A methionine on one of the target's helices marks this site, with an isoleucine and a phenylalanine of the starting binder resting against it. The target is a GntR C-terminal domain-containing protein from Gammaproteobacteria, and the binder is a three-helix miniprotein of 65 residues.

Target sequence: MREAIHRLEGQRLLVRVPHVGARVVSLSHAELIELYEIRESLEGMACRLAAERMSDEDIAELRQVLETHERDEAFQAGVGYYQQEGDFDFHYKIIQGSGNRTLTQMLCGELYQLVRMYRIQFSATPNRPHQAFAEHHRILDAIADRDGELAELLMRRHIGASKRNIARHYQDGAQQTATPRGES

Starting binder sequence: MTEEEKLKFLKEKFKAFIKFYLALAEFLEENNIENADEILRKAFNKFEEEMIKKVGPSIYWGALD

A model of the two together, with the target as the first chain:
Amino acid sequence: MREAIHRLEGQRLLVRVPHVGARVVSLSHAELIELYEIRESLEGMACRLAAERMSDEDIAELRQVLETHERDEAFQAGVGYYQQEGDFDFHYKIIQGSGNRTLTQMLCGELYQLVRMYRIQFSATPNRPHQAFAEHHRILDAIADRDGELAELLMRRHIGASKRNIARHYQDGAQQTATPRGES
Amino acid sequence: MTEEEKLKFLKEKFKAFIKFYLALAEFLEENNIENADEILRKAFNKFEEEMIKKVGPSIYWGALD
């Protein structure tokens, strides 16, 4: 009852959806870049903590998740691929593996789903998916080696690369950039 | 589809889906629907499943960065 009342009084709703619940659907490109700046620092720290705190079993499970993401053979069985409970996002799993509840609440709360959707909307460029998988495996290798400083550095570089990719492709403005030159 | 076409397809579909998702969230909250968060999560999961069917898991998860 008390939690339901708190929710109805809007404390959780106001905190849940800073740019979404009361606004037109537009997380601006600038706002997304700002979120990537925050992600870079905090998810880097999450990786350093994960290197200290994830069990070997949890690390092996996350490796399996990465391999599952990379299998195109699961494409034909995609429904079953998706029906697993829990989150399959590599970043979400790392943040959970940090064992820091405050960090998890900040990065994996209700804003998390919306950021995921905007990540895909703005991040899609050729070759980036292949590079991202290689980067995920290197991060997980550093965690498995219990090298927290390397894991942190690699995660920061990974998110930084995604941020630069988004910034580069959004600035095209889409409508005014001419096709490649030649006469046609 | 090429990789570039698959990525463009994802961008277009997610742009439309975000509008729907937020409208659904508003409707559920305005009507005090129990389990609204679970309904939204299931709607997203179903949409995500359809996207993976169209572009393949490697392109999809690689784009989710």
């Amino acid at each position: 009852m008390r939690e339901a009342i708190h929710r109805l009084e809007g404390q959780r709703l106001l905190v849940r959806v800073p740019h979404v619940g009361a606004r037109v659907v537009s997380l601006s490109h600038a706002e997304l870049i700002e979120l990537y700046e925050i992600r870079e620092s905090l998810e880097g720290m999450a990786c350093r903590l994960a290197a200290e705190r994830m069990s070997d079993e949890d690390i092996a499970e996350l490796r399996q998740v990465l391999e599952t993401h990379e299998r195109d053979e699961a494409f034909q069985a995609g429904v079953g691929y998706y029906q697993q409970e829990g989150d399959f996002d590599f970043h979400y799993k790392i943040i959970q593996g940090s064992g820091n509840r405050t960090l998890t609440q900040m990065l994996c709360g209700e804003l998390y789903q919306l950021v995921r959707m905007y990540r895909i909307q703005f991040s899609a460029t050729p070759n980036r998916p292949h590079q991202a998988f290689a980067e995920h495996h290197r991060i997980l290798d550093a965690i498995a080696d219990r090298d927290g400083e390397l894991a942190e550095l690699l995660m920061r570089r990974h998110i930084g690369a995604s941020k630069r990719n988004i910034a580069r492709h959004y600035q095209d403005g889409a409508q005014q950039t001419a096709t490649p030159r030649g006469e046609s | 589809m090429t990789e570039e076409e698959k990525l463009k397809f994802l961008k277009e579909k997610f742009k439309a889906f975000i509008k729907f998702y937020l409208a659904l969230a508003e409707f559920l909250e305005e009507n005090n629907i129990e389990n609204a968060d679970e309904i939204l999560r299931k709607a997203f999961n179903k949409f995500e499943e359809e996207m993976i069917k169209k572009v393949g898991p490697s392109i999809y998860w690689g784009a989710l960065d």

All structures and binding changes are computed rather than measured, and reflect how a predictive model rates each variant's interface. Each round mutates the reference, the best design so far. Mutated residues belong to the binder, and their contact partners to the target.

## Round 1: Glu26 and Glu49

Glutamates 26 and 49 both become lysine. Glu26 has no stable partner, while Glu49 lies against target Tyr82. The pair is predicted to improve binding greatly and becomes the reference. The binder shifts, Lys26 grazes Gly21, and Lys49 stays against Tyr82. Positive charge may suit the acidic stretch around target Glu85, but neither mutation is tested alone.

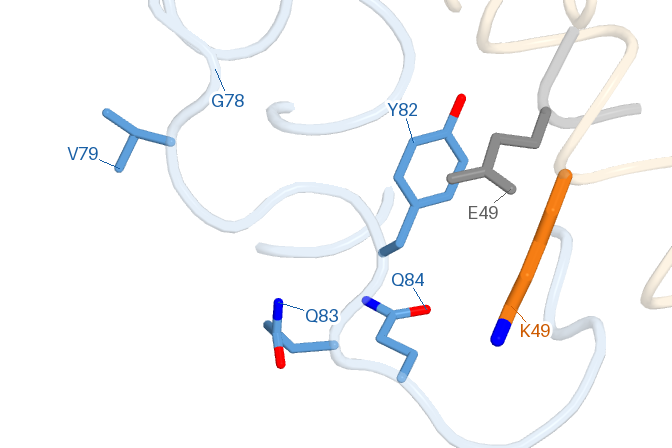
Glutamate 49 (gray) to lysine (orange), with target residues including Tyr82 and Gln83 in blue. Only one of the repeated predictions is pictured each time, with dashes for its possible hydrogen bonds; some don't hold up in repeat predictions, and the text doesn't count them.

## Round 2: Leu7 and Gly56

Leucine 7, resting on target Ser123, Ala124 and Thr125, changes to lysine, and glycine 56, which skims Asp72, to aspartate. The variant is a far poorer predicted binder and is dropped. It cannot be placed reliably, though lost nonpolar contact and repulsion from Asp72 are both plausible causes.

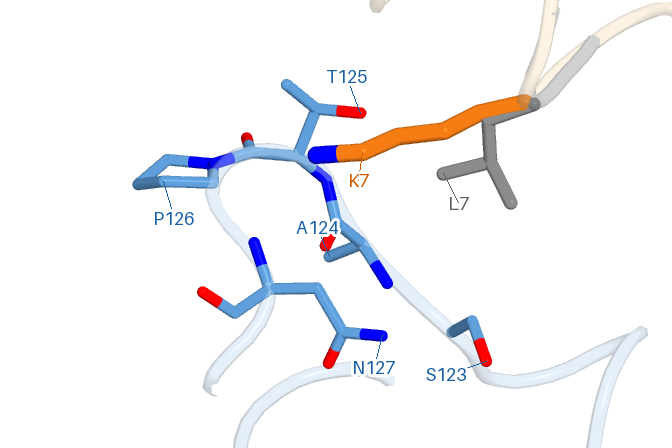
Leucine 7 to lysine, overlaid on the reference pose beside target Ser123, Ala124 and Thr125.

## Round 3: Ile18 and Asn45

The mutations are isoleucine 18 to valine and asparagine 45 to tyrosine. Ile18 contacts target Met117 and Tyr118, and Asn45 brushes Gly86 and Asp87. Together they are predicted to impair binding severely. The binder's position becomes uncertain. Valine may underfill the hydrophobic patch, or tyrosine may crowd its neighbors.

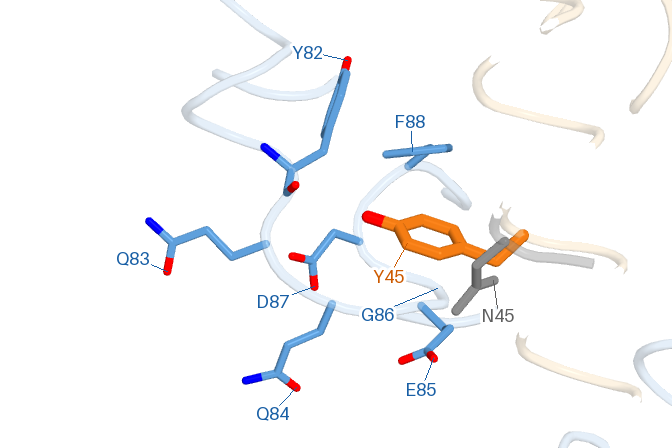
Asparagine 45 to tyrosine, near target Gly86 and Asp87.

## Round 4: Phe14 and Ile52

Phenylalanine 14 and isoleucine 52 both change to glutamine. Phe14 covers target Met117 and Ile120, while Ile52 meets Phe75, Tyr81 and Tyr82. This variant is expected to be a weaker binder. Gln14 keeps both partners and hydrogen-bonds to the Met117 backbone, but Gln52 only grazes Tyr82. A polar amide probably suits that aromatic cluster poorly.

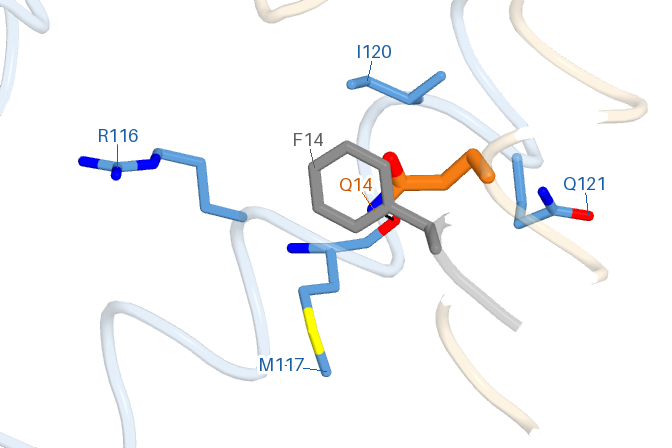
Phenylalanine 14 to glutamine, beside target Met117 and Ile120.

## Round 5: Leu22 and Leu64

Leucine 22, against target Val25, changes to tyrosine, and leucine 64, against Arg116 and Ile120, to glutamine. The combination is predicted to be deleterious. Tyr22 adds contacts with Arg23 and Val24, while Gln64 makes a backbone hydrogen bond to Arg119 but leaves Arg116. Losing leucine's nonpolar surface may outweigh the additions.

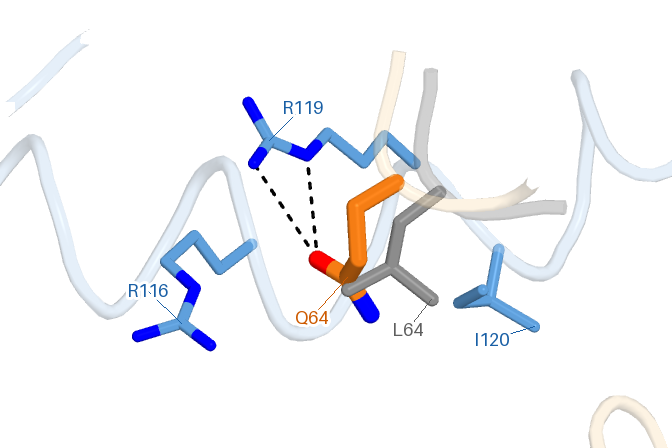
Leucine 64 to glutamine, among target Arg116, Arg119 and Ile120.

## Round 6: Asn45

Asparagine 45, in light contact with target Gly86 and Asp87, changes to glutamate. The mutation is predicted to destabilize the complex and is not kept. Glu45 sits near target Glu85, so repulsion between the carboxylates is the likely cause.

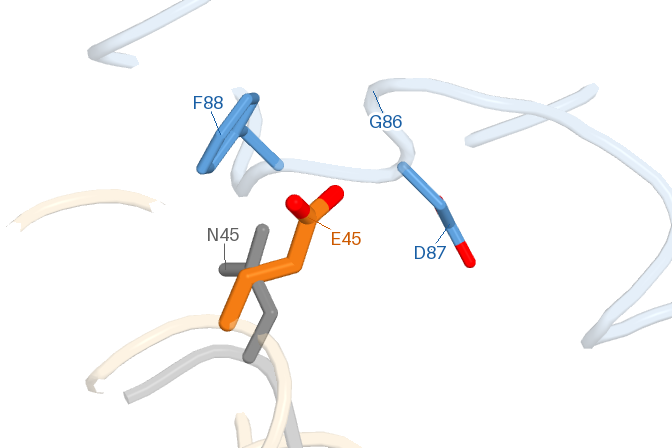
Asparagine 45 to glutamate, near target Gly86, Asp87 and Phe88.

## Round 7: Glu4 and Lys11

Glutamate 4 and lysine 11 both change to histidine. Glu4 touches target Thr125, and Lys11 hydrogen-bonds with Gln121 and the Ser123 backbone. A much weaker binder is expected. The binder shifts, leaving His4 and His11 only glancing contacts with Ala124 and Gln121, respectively. Histidine may lack the reach to replace lysine's bond to the loop.

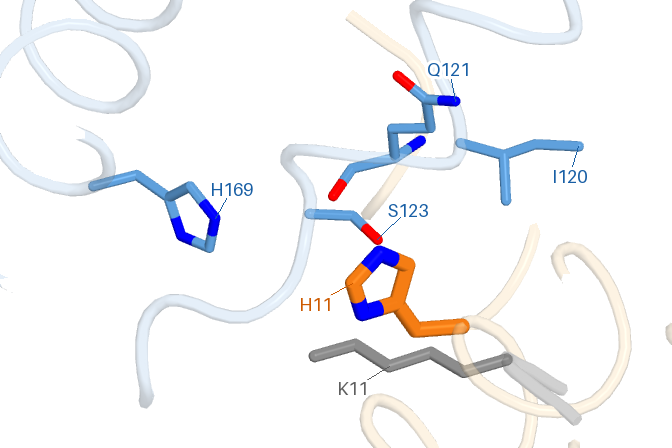
Lysine 11 to histidine, beside target Gln121 and Ser123.

## Round 8: Leu7 and Pro57

This round takes leucine 7 to aspartate and proline 57 to threonine. Leu7 lies along target Ser123 to Thr125, and Pro57 nestles among His69, Asp72 and Phe75. The pair is predicted to be strongly deleterious, so the round 1 design remains the reference. No dependable arrangement emerges. Both mutations make a nonpolar contact polar, and either could be responsible.

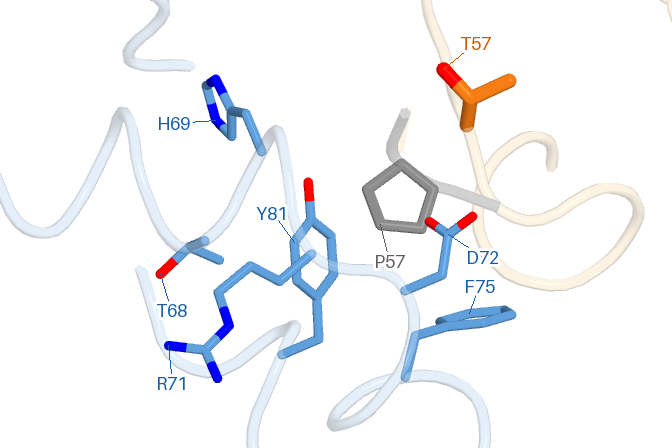
Proline 57 to threonine, overlaid on the reference pose near target His69, Asp72 and Phe75.

## Round 9: Glu29 and Asp65

Glutamate 29, which has no regular partner, changes to arginine, and aspartate 65 to glycine. The terminal Asp65 touches target Ala132 and hydrogen-bonds with Arg119, His136, His158 and Ser162. The result is a better predicted binder and the new reference. Arg29 forms a salt bridge with Glu110, and the Gly65 backbone bonds to His91, His136 and His158. The gain may come from the charge pair, a closer fit of the chain end among the histidines, or both.

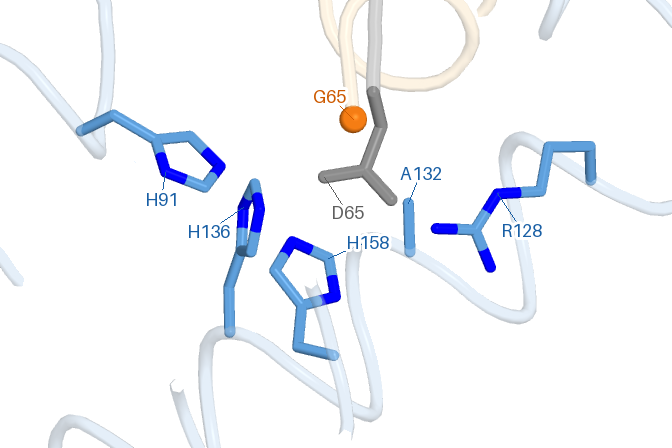
Aspartate 65 to glycine, among target His91, His136 and His158.

## Round 10: Ile52 and Leu64

Isoleucine 52, now against target Tyr81, changes to lysine, and leucine 64, surrounded by Asp89, Arg116, Arg119 and Ile120, to phenylalanine. These mutations are predicted to destabilize the complex markedly. The modelled geometry is unreliable, but lysine may suit the aromatic surface poorly, and phenylalanine may be too bulky.

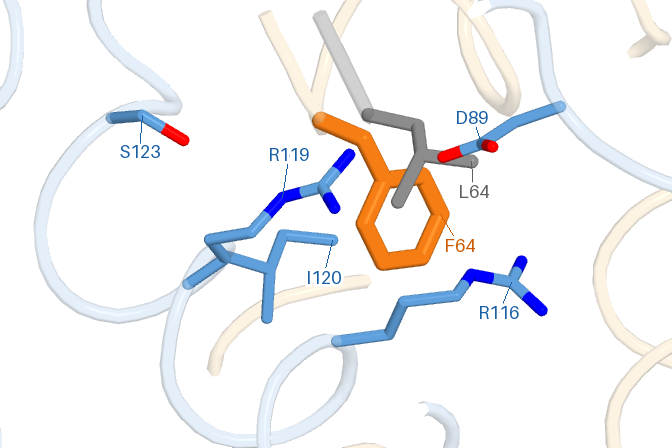
Leucine 64 to phenylalanine, near target Asp89, Arg116, Arg119 and Ile120.

## Round 11: Phe14 and Pro57

Phenylalanine 14 changes to valine and proline 57 to leucine. Phe14 contacts target Met117 and Ile120, while Pro57 meets His69, Asp72, Phe75 and Tyr81. The variant is a much poorer predicted binder. Val14 keeps its partners and adds Gln121, whereas Leu57 retains only His69, and binder Ser58 loses its backbone bond to that histidine. This suggests that proline shapes the start of the binder's third helix.

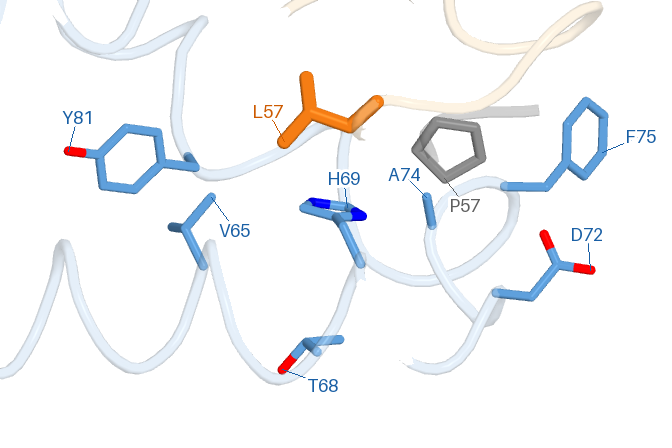
Proline 57 to leucine, near target His69, Asp72, Phe75 and Tyr81.

## Round 12: Phe14 and Gly65

Phenylalanine 14, over target Met117 and Ile120, changes to alanine, and glycine 65, bonded to His91, His136 and His158, returns to aspartate. The pair is predicted to impair binding. Ala14 reaches only Ile120, while Asp65 still bonds to the histidines. Uncovering Met117 or crowding the chain end could account for the loss.

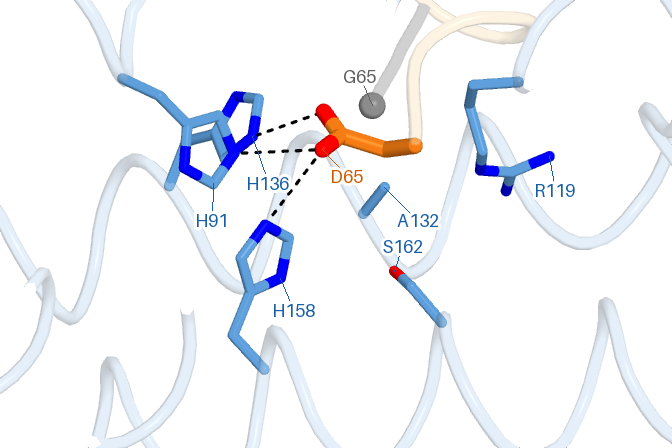
Glycine 65 to aspartate, among target His91, His136 and His158.

## Round 13: Ile18 and Ile52

Isoleucine 18, against target Met117 and Tyr118, changes to valine, and isoleucine 52, against Tyr81, to lysine. The variant is expected to be a far weaker binder. It has no trustworthy placement, as in the earlier pairs containing either mutation. Both isoleucines may supply important hydrophobic contact, though neither is tested alone.

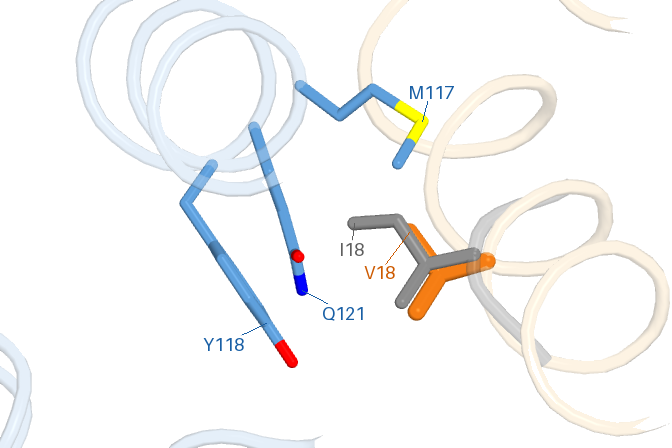
Isoleucine 18 to valine, overlaid on the reference pose beside target Met117 and Tyr118.

## Round 14: Glu48 and Leu64

The mutations are glutamate 48 to glutamine and leucine 64 to glutamate. Glu48 forms a salt bridge with target Arg116, and Leu64 contacts Asp89, Arg116, Arg119 and Ile120. They are predicted to be highly deleterious, leaving the round 9 reference in place. The binder's position is unresolved. Removing the salt bridge and putting an acid near Asp89 are both possible causes.

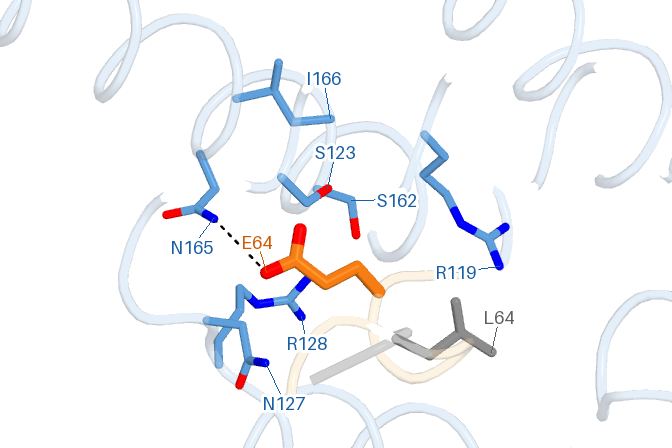
Leucine 64 to glutamate, with target Arg119, Ser123 and Arg128.

## Round 15: Phe14

Phenylalanine 14, on target Met117 and Ile120, changes to valine, this time alone. The mutation is predicted to stabilize the complex and joins the reference. Val14 keeps both partners, while binder Glu3, Tyr21 and Leu22 gain contacts with target His130, Gln113 and Leu114, respectively. A smaller hydrophobic side chain may let the first helix settle better. The result also points to Leu57 as the liability in round 11.

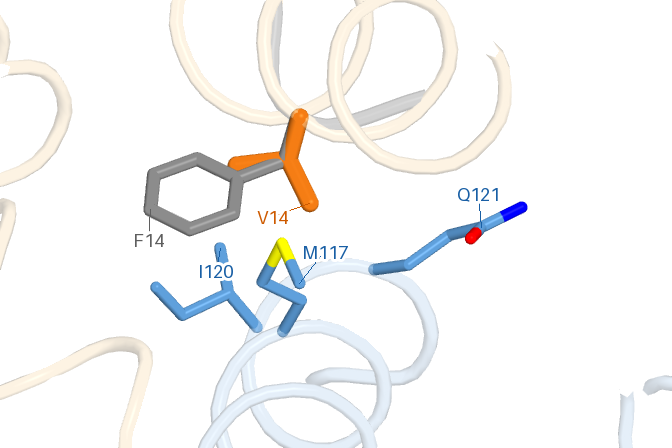
Phenylalanine 14 to valine, beside target Met117, Ile120 and Gln121.

## Round 16: Gly65

Glycine 65, whose backbone now bonds to target His91 and His136, changes to aspartate. This is predicted to impair binding sharply and is rejected. Asp65 bonds to both histidines and Ser162 and touches His158, while binder Glu3 loses its bond to target His130. These contacts do not explain so large a loss, but the comparison suggests that glycine contributes to the gain in round 9.

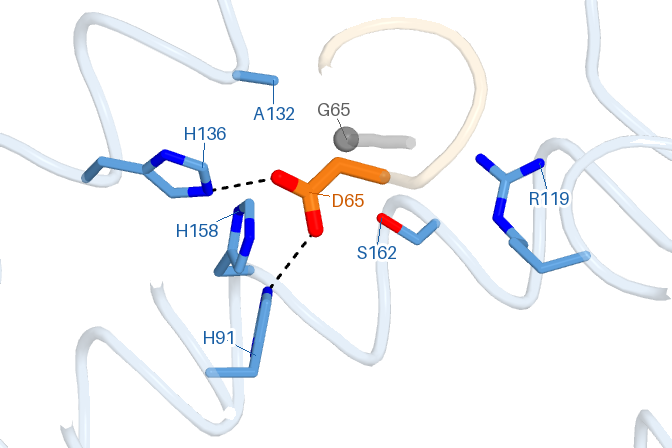
Glycine 65 to aspartate, near target His91, His136, His158 and Ser162.

## The resulting interface

The best design is that of round 15, a far better predicted binder than the start, carrying Val14, Lys26, Arg29, Lys49 and Gly65.

Final binder sequence: MTEEEKLKFLKEKVKAFIKFYLALAKFLRENNIENADEILRKAFNKFEKEMIKKVGPSIYWGALG

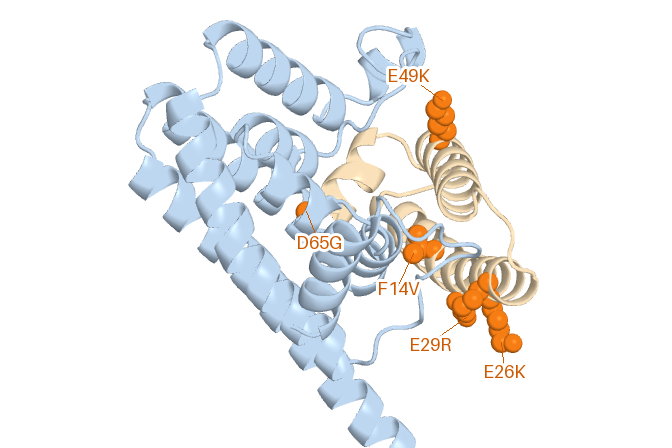
The final complex, with the target pale blue, the binder pale orange and side chains that differ from the start as orange spheres.

The predictions favor a hydrophobic face over target Met117 and Ile120, built from binder Leu10, Val14, Phe17, Ile18, Tyr21, Phe44, Tyr60 and Leu64, with valine preferred to phenylalanine at position 14. Binder Ile52, Pro57 and Trp61 cover a second patch around target His69, Phe75 and Phe88. Polar contacts complete the modelled interface: binder Glu48 pairs with target Arg116, binder Lys49 with target Glu85, and binder Lys11 with the target's Ser123 backbone, while a terminal glycine sits against target His91 and His136.

The clearest things to avoid, according to the predictions, are glutamate at binder position 45 and aspartate at 65. Paired mutations argue, less directly, against charge at 7, polar side chains at 52 or 64, an aromatic ring at 64, shortening Ile18, and replacing Lys11, Glu48 or Pro57.